Interviewer: The target is a head-tail adaptor from Micromonosporaceae, possibly just one domain of it: MQLRDRITRLRAPLIADGYGNQGPDWPAAVTAVLRASVQPASSTEDVVDEQRTVTRWRVWLPRTADLLATDRIEWDGQTYEVEGDVEHWKDRGQLHHLEAVMIKVTQG

The starting design is a 70-residue minibinder: PPYNAANMSDAELLAQFDELGATGEFKPTDDFSAEEVEAARNASPEDKVRYAKKFLRIWDEFEEWFEARQ

This is the structural model for those sequences.
């Protein structure tokens, strides 16, 4: 398998609100294209009160990729969030590659 | 499949250096310090070729590893 997928990383700067909080300023987000392999992951959906679809993909990236758990990812026309942390996989004590699970929740 | 660095000309490697600058992959990492990345942006063509080879080798090595798992 080759790293032929292109994902768009979105990174929002933090902006203060008028109440002492900080949050991401998604309209001001910057983008970068990352090379990756996007693979199916286990899907888990359904909520008790509503039909919800949870879509998960696993993203495999070379160790040089700049991806944070707080970034969003656009791929195949859809926007995803990173679930949990970006995994740093090691081989013989050295960083080998990165993996992340990207997740989208769709309400029915 | 243009990322086999061992088979690329210097002109092709310079083009890849420019593409790396346009992606999020030309950033400080454990393999490249922030100082190294900044120096590469202003480097001679020969040094840019060297930096591009290093980035592309990392991708080629990962791709070969990933394919071997199939």
């Amino acid at each position: 398998m080759q790293l032929r997928d292109r994902i768009t990383r979105l990174r929002a700067p933090l902006i203060a609100d008028g109440y002492g909080n900080q949050g991401p300023d998604w309209p001001a987000a910057v983008t970068a294209v990352l090379r990756a392999s996007v693979q199916p992951a286990s899907s888990t959906e359904d909520v008790v009160d509503e039909q919800r679809t949870v879509t998960r993909w696993r993203v495999w990236l070379p160790r040089t990729a700049d991806l944070l758990a707080t970034d969003r990812i656009e791929w195949d026309g859809q926007t995803y969030e990173v679930e949990g942390d970006v995994e740093h996989w090691k081989d013989r004590g050295q960083l080998h590659h990165l993996e992340a699970v990207m997740i989208k929740v769709t309400q029915g | 499949p243009p990322y086999n660095a061992a088979n690329m000309s210097d002109a092709e490697l310079l083009a890849q250096f420019d593409e790396l600058g346009a992606t999020g992959e030309f950033k400080p990492t454990d393999d490249f310090s922030a100082e190294e990345v900044e120096a590469a942006r202003n480097a001679s063509p020969e040094d840019k070729v060297r930096y591009a080879k290093k980035f592309l080798r990392i991708w080629d090595e990962f791709e070969e590893w990933f394919e071997a798992r199939q």

Where does it sit?

Designer: On strands and loops around target residues M1 to L3, V33 to R35, W60 to D66, H96 and H97. Every structure and binding effect here comes from computation, not measurement.

Interviewer: What happens if the binder gets Y to S at position 3, E to S at 61 and Q to R at 70?

Designer: Affinity is expected to fall. Originally, binder Y3 hydrogen-bonds to target R35, E61 grazes target R63, and Q70 rests on target M1. The variant has no reliable placement, so its contacts are unknown.

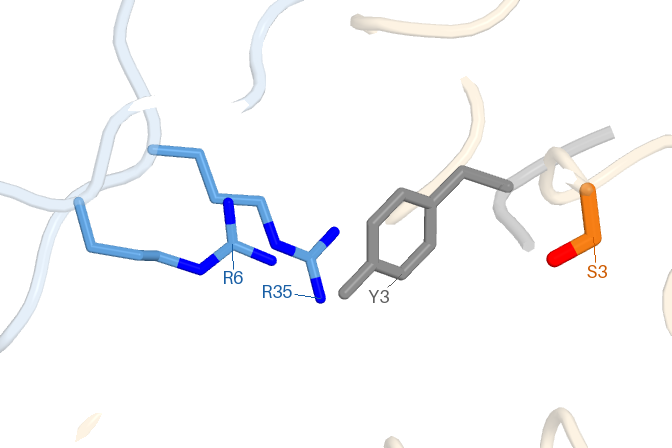
Y to S at position 3, overlaid on the earlier pose near target R6 and R35, with the old side chain gray, the new orange and target residues blue. Throughout, dashed lines are the polar contacts of just the one model drawn; a bond that most other predictions lack is treated as absent in the text.

Interviewer: And Y to S at position 3 with D to G at 30?

Designer: Predicted affinity hardly changes, so the start stays. Serine gives up target R35, position 30 makes no lasting contact either way, and binder F66 gains target L3. The tyrosine seems dispensable here.

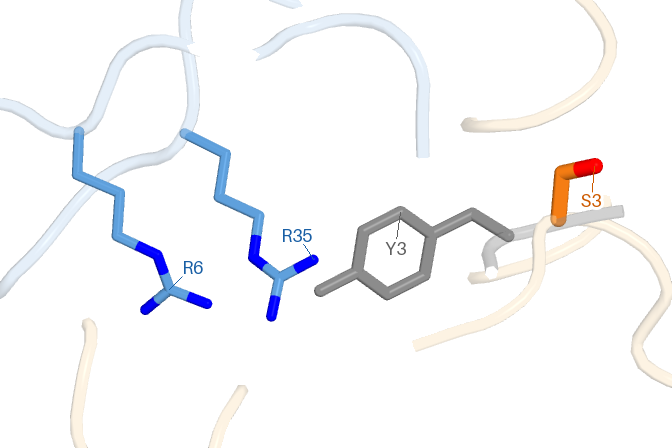
Y to S at position 3, with target R6 and R35.

Interviewer: What about P to L at position 1, F to Y at 66 and Q to R at 70?

Designer: They are expected to reduce affinity, and leave the pose uncertain. Binder P1 only brushes target R4, but F66 lies against target M1, Q39 and W60. An added hydroxyl may suit that largely nonpolar patch poorly, though both weaker variants also share binder R70.

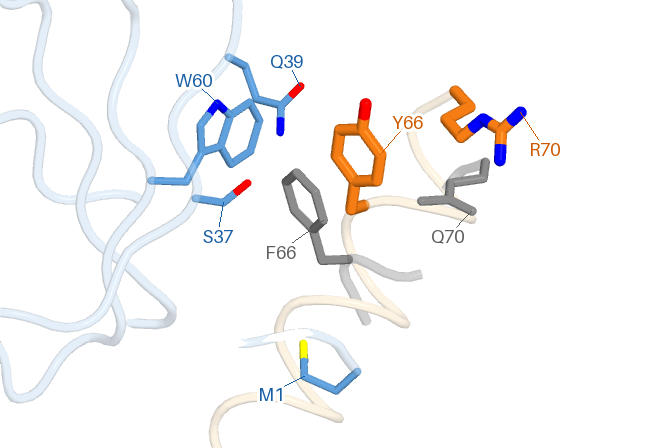
F to Y at position 66 and Q to R at 70, with target M1, Q39 and W60.

Interviewer: P to Q at position 1, T to A at 23 and W to L at 65?

Designer: Lower affinity is predicted, again without a dependable pose. Binder P1 and T23 make only glancing contacts, whereas W65 covers target W60, H96 and H97. Losing its broad ring is a plausible cause.

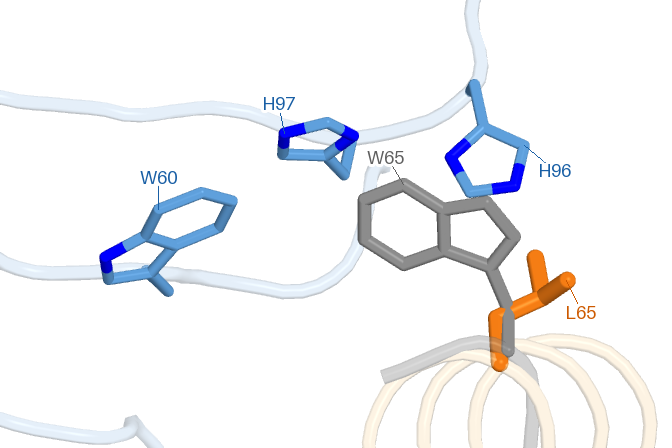
W to L at position 65, overlaid on the earlier pose by target W60, H96 and H97.

Interviewer: How about L to Q at position 56 with F to L at 66?

Designer: This pair is expected to enhance affinity and becomes the best design so far. Binder Q56 just reaches target R35. Binder L66 keeps target M1 and W60, trades Q39 for Q2 and L3, and, like binder E67, forms a backbone hydrogen bond with target M1. The smaller leucine may let the helix settle closer, although binder E19 loses its salt bridge to target R35.

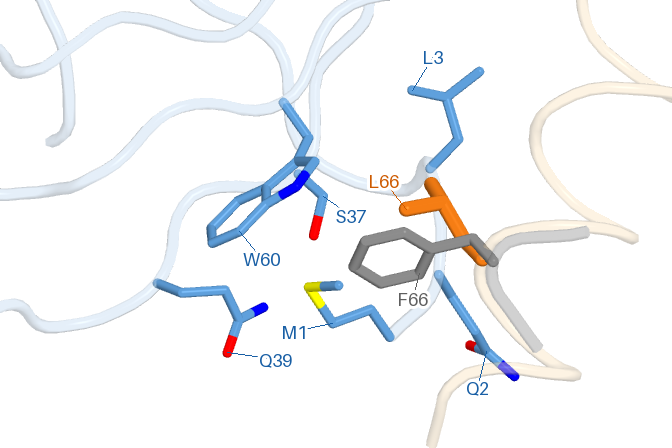
F to L at position 66, with target M1, Q2, L3 and W60.

Interviewer: Building on that, G to V at position 21 and R to K at 41?

Designer: Predicted affinity rises, and both mutations carry forward. Neither position holds a target contact before or after. Binder Y3 gains a hydrogen bond to the backbone of target L3, but the contacts offer no direct explanation.

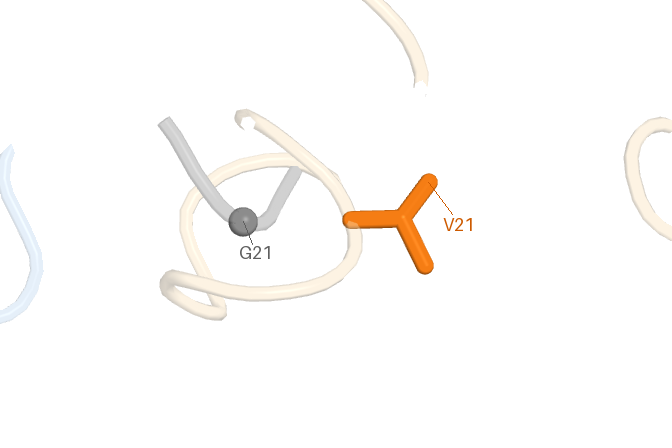
G to V at position 21, with the old binder overlaid on the new pose and no target residue nearby.

Interviewer: G to H at position 24 with K to M at 27?

Designer: A large reduction in affinity is expected. Methionine still touches target D66 but cannot keep the salt bridge that lysine makes there, a likely cost. Histidine only skims target T31 and A32, and replacing glycine may also strain the loop.

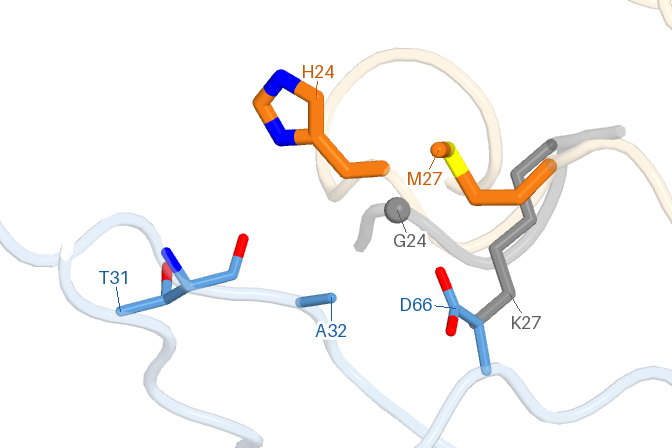
G to H at position 24 and K to M at 27, with the old binder overlaid on the new pose near target T31, A32 and D66.

Interviewer: What of T to S at position 23 and E to Y at 25?

Designer: They are expected to reduce affinity sharply. Position 23 loses its backbone hydrogen bond to target R9 and its contact with target A32. Position 25 moves from target T64 and A65 to A32 and L34, and the salt bridge to target D66 disappears, suggesting a rearranged loop.

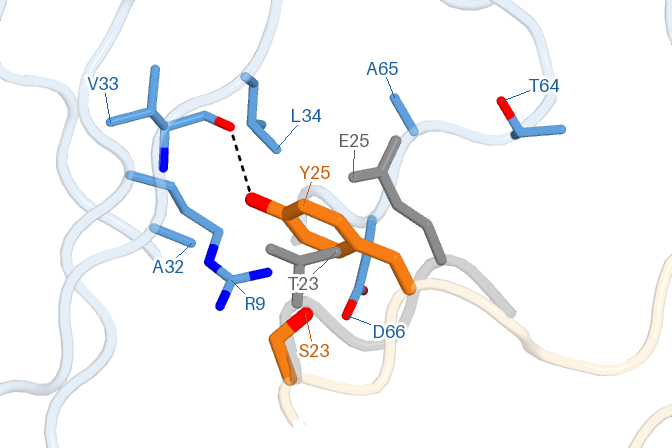
T to S at position 23 and E to Y at 25, with target R9, A32, L34, T64 and A65.

Interviewer: Q to W at position 16 and R to V at 69?

Designer: Predicted affinity drops steeply, and the binder cannot be placed with confidence. The original residues only graze target R35 and W60, respectively, so their contacts don't explain the loss.

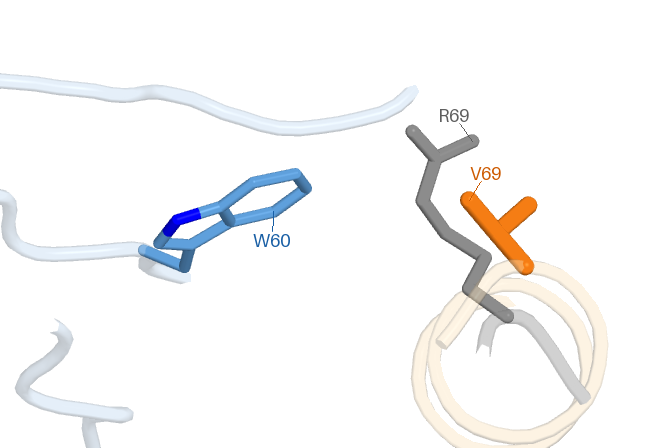
R to V at position 69, with target W60.

Interviewer: Y to F at position 3, T to A at 23 and W to F at 65?

Designer: These are expected to reduce affinity. Binder F3, lacking the hydroxyl, loses hydrogen bonds to target L3 and R6. Binder A23 keeps the backbone bond to target R9, and F65 keeps tryptophan's partners. Binder L66 also slips off target M1 and L3, so the cause may be shared.

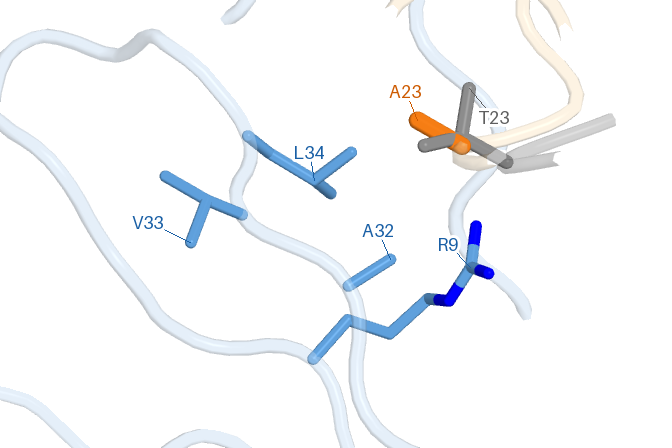
T to A at position 23, with target R9 and A32.

Interviewer: P to L at position 2, K to T at 27 and W to L at 59?

Designer: Together they are expected to enhance affinity, giving a new best design so far. Position 2 stays off the target, and binder T27 gives up the salt bridge to target D66. Binder L59 loses a hydrogen bond to target T64 but still fits against target L3, R35 and P62. Binder T23 and E25 now hydrogen-bond to the backbone of target V33 and R35, respectively, which may outweigh those losses.

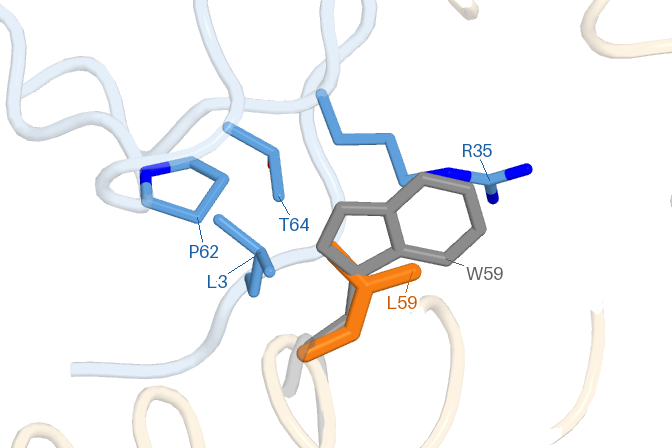
W to L at position 59, with target L3, R35, P62 and T64.

Interviewer: From there, V to I at position 49, F to A at 55 and E to K at 67?

Designer: Much weaker affinity is predicted. Position 49 remains outside the interface. Alanine cannot reach target T64 as phenylalanine does, and binder K67 touches target Q2 instead of bonding to the backbone of target M1. Binder E25 also loses its salt bridge to target R35. Any of these could matter.

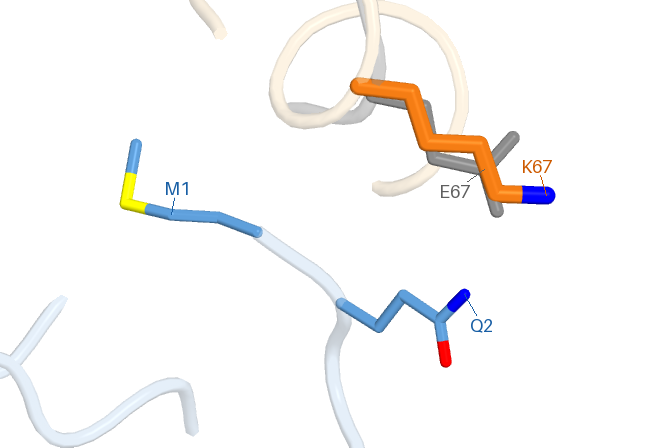
E to K at position 67, with target M1 and Q2.

Interviewer: T to L at position 23, L to Q at 59 and E to W at 67?

Designer: This variant is expected to reduce affinity greatly and has no trustworthy pose. Binder T23 and E67 supply backbone bonds to target V33 and M1, while L59 meets nonpolar target L3 and P62. Polar glutamine probably suits that spot badly, but its effect isn't isolated.

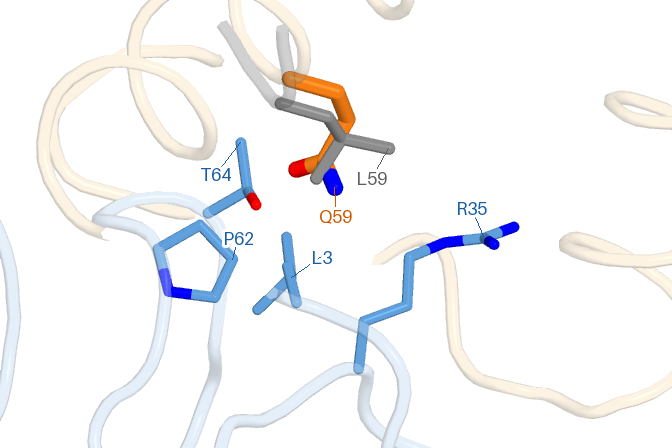
L to Q at position 59, overlaid on the earlier pose by target L3, R35 and P62.

Interviewer: And D to E at position 30 with D to F at 31?

Designer: Expected affinity falls a long way. The longer binder E30 rests on target L95, and F31 still lies against target R63, but aspartate's salt bridge is gone. That arginine appears to need a negative partner.

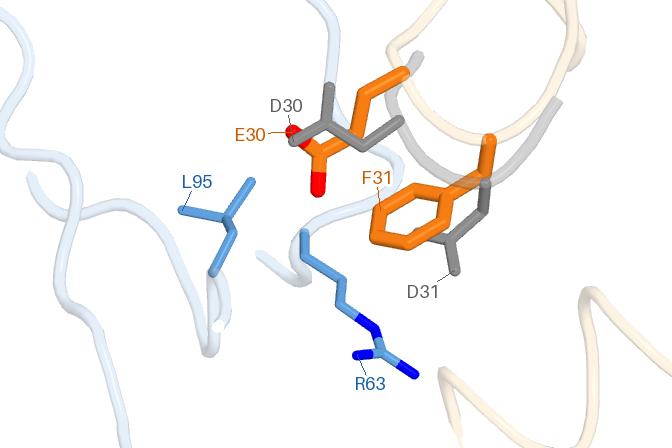
D to E at position 30 and D to F at 31, with target R63 and L95.

Interviewer: W to Q at position 65 and Q to W at 70?

Designer: The swap is expected to reduce affinity substantially. Binder Q65 hydrogen-bonds to target H96 but abandons target W60 and H97. Position 70 shifts from brushing target M1 to resting on target W60, apparently too little to replace the ring at 65.

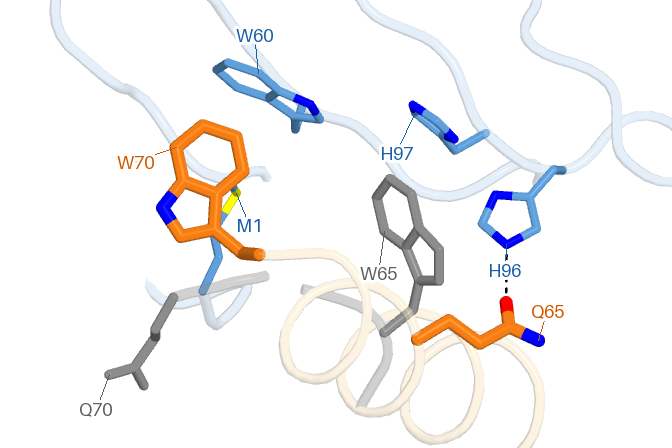
W to Q at position 65 and Q to W at 70, with target M1, W60, H96 and H97.

Interviewer: E to Q at position 25 and T to A at 27?

Designer: Affinity is expected to stay about level, and neither is kept. Binder Q25 touches target V33, giving up glutamate's hydrogen bond and salt bridge with target R35, while binder A27 settles against target D66. Those bonds may be dispensable, or their loss compensated.

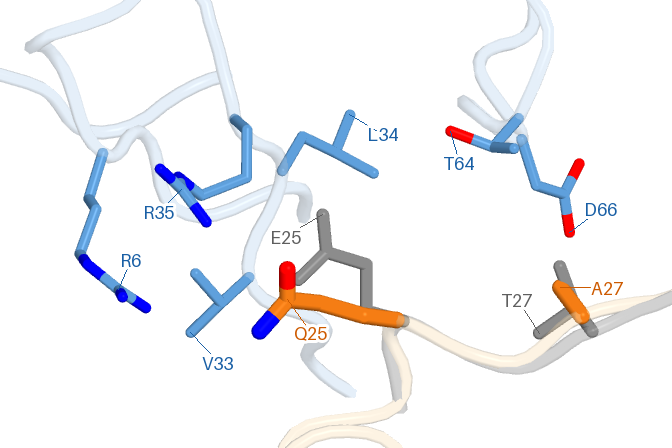
E to Q at position 25 and T to A at 27, with target V33, R35 and D66.

Interviewer: G to W at position 24 and L to V at 66?

Designer: A marked loss of affinity is predicted. Position 24 grazes target A32 either way. Binder V66 keeps target W60 but exchanges M1 and L3 for S37. The binder shifts, losing hydrogen bonds to the backbone of target V33 and R35. Valine may be too short, or tryptophan may distort the loop.

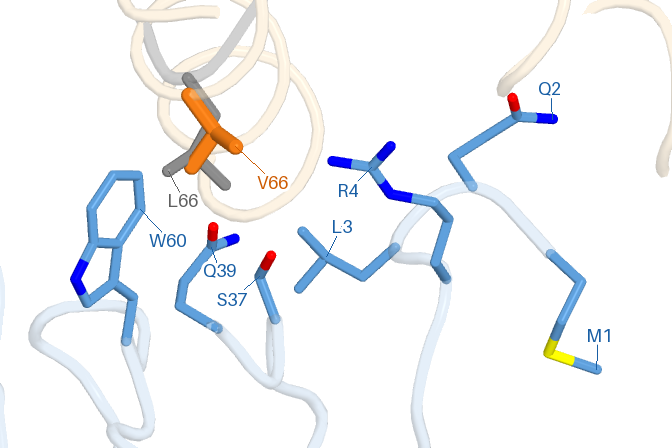
L to V at position 66, with target M1, L3, S37 and W60.

Interviewer: Which design comes out best overall?

Designer: The one carrying L2, V21, T27, K41, Q56, L59 and L66, with a confidently modelled interface and far higher predicted affinity than the start: PLYNAANMSDAELLAQFDELVATGEFTPTDDFSAEEVEAAKNASPEDKVRYAKKFQRILDEFEEWLEARQ

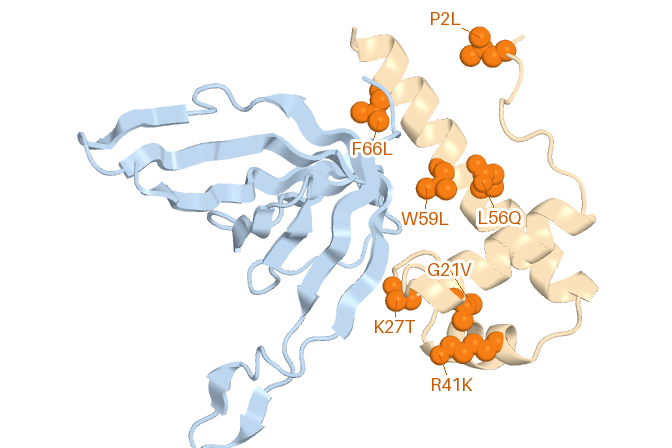
The final complex, with the target pale blue, the binder pale orange and side chains that differ from the start as orange spheres.

Interviewer: So what does this target want from a binder?

Designer: The predictions favor a nonpolar face on the binder's third helix: F55 and I58 against target T64, F62 amid target L3, W60 and P62, and a large aromatic at 65 over target W60, H96 and H97. Leucines suit positions 59 and 66, both touching target L3. Around that core, they favor an acid at 31 for target R63, and backbone hydrogen bonds from positions 23 and 67 to target V33 and M1.

They disfavor glutamine at 59 or 65, alanine at 55, valine at 66, bulky replacements for glycine at 24, and losing the charge at 31. Because the mutations come in groups, each of these preferences remains an inference.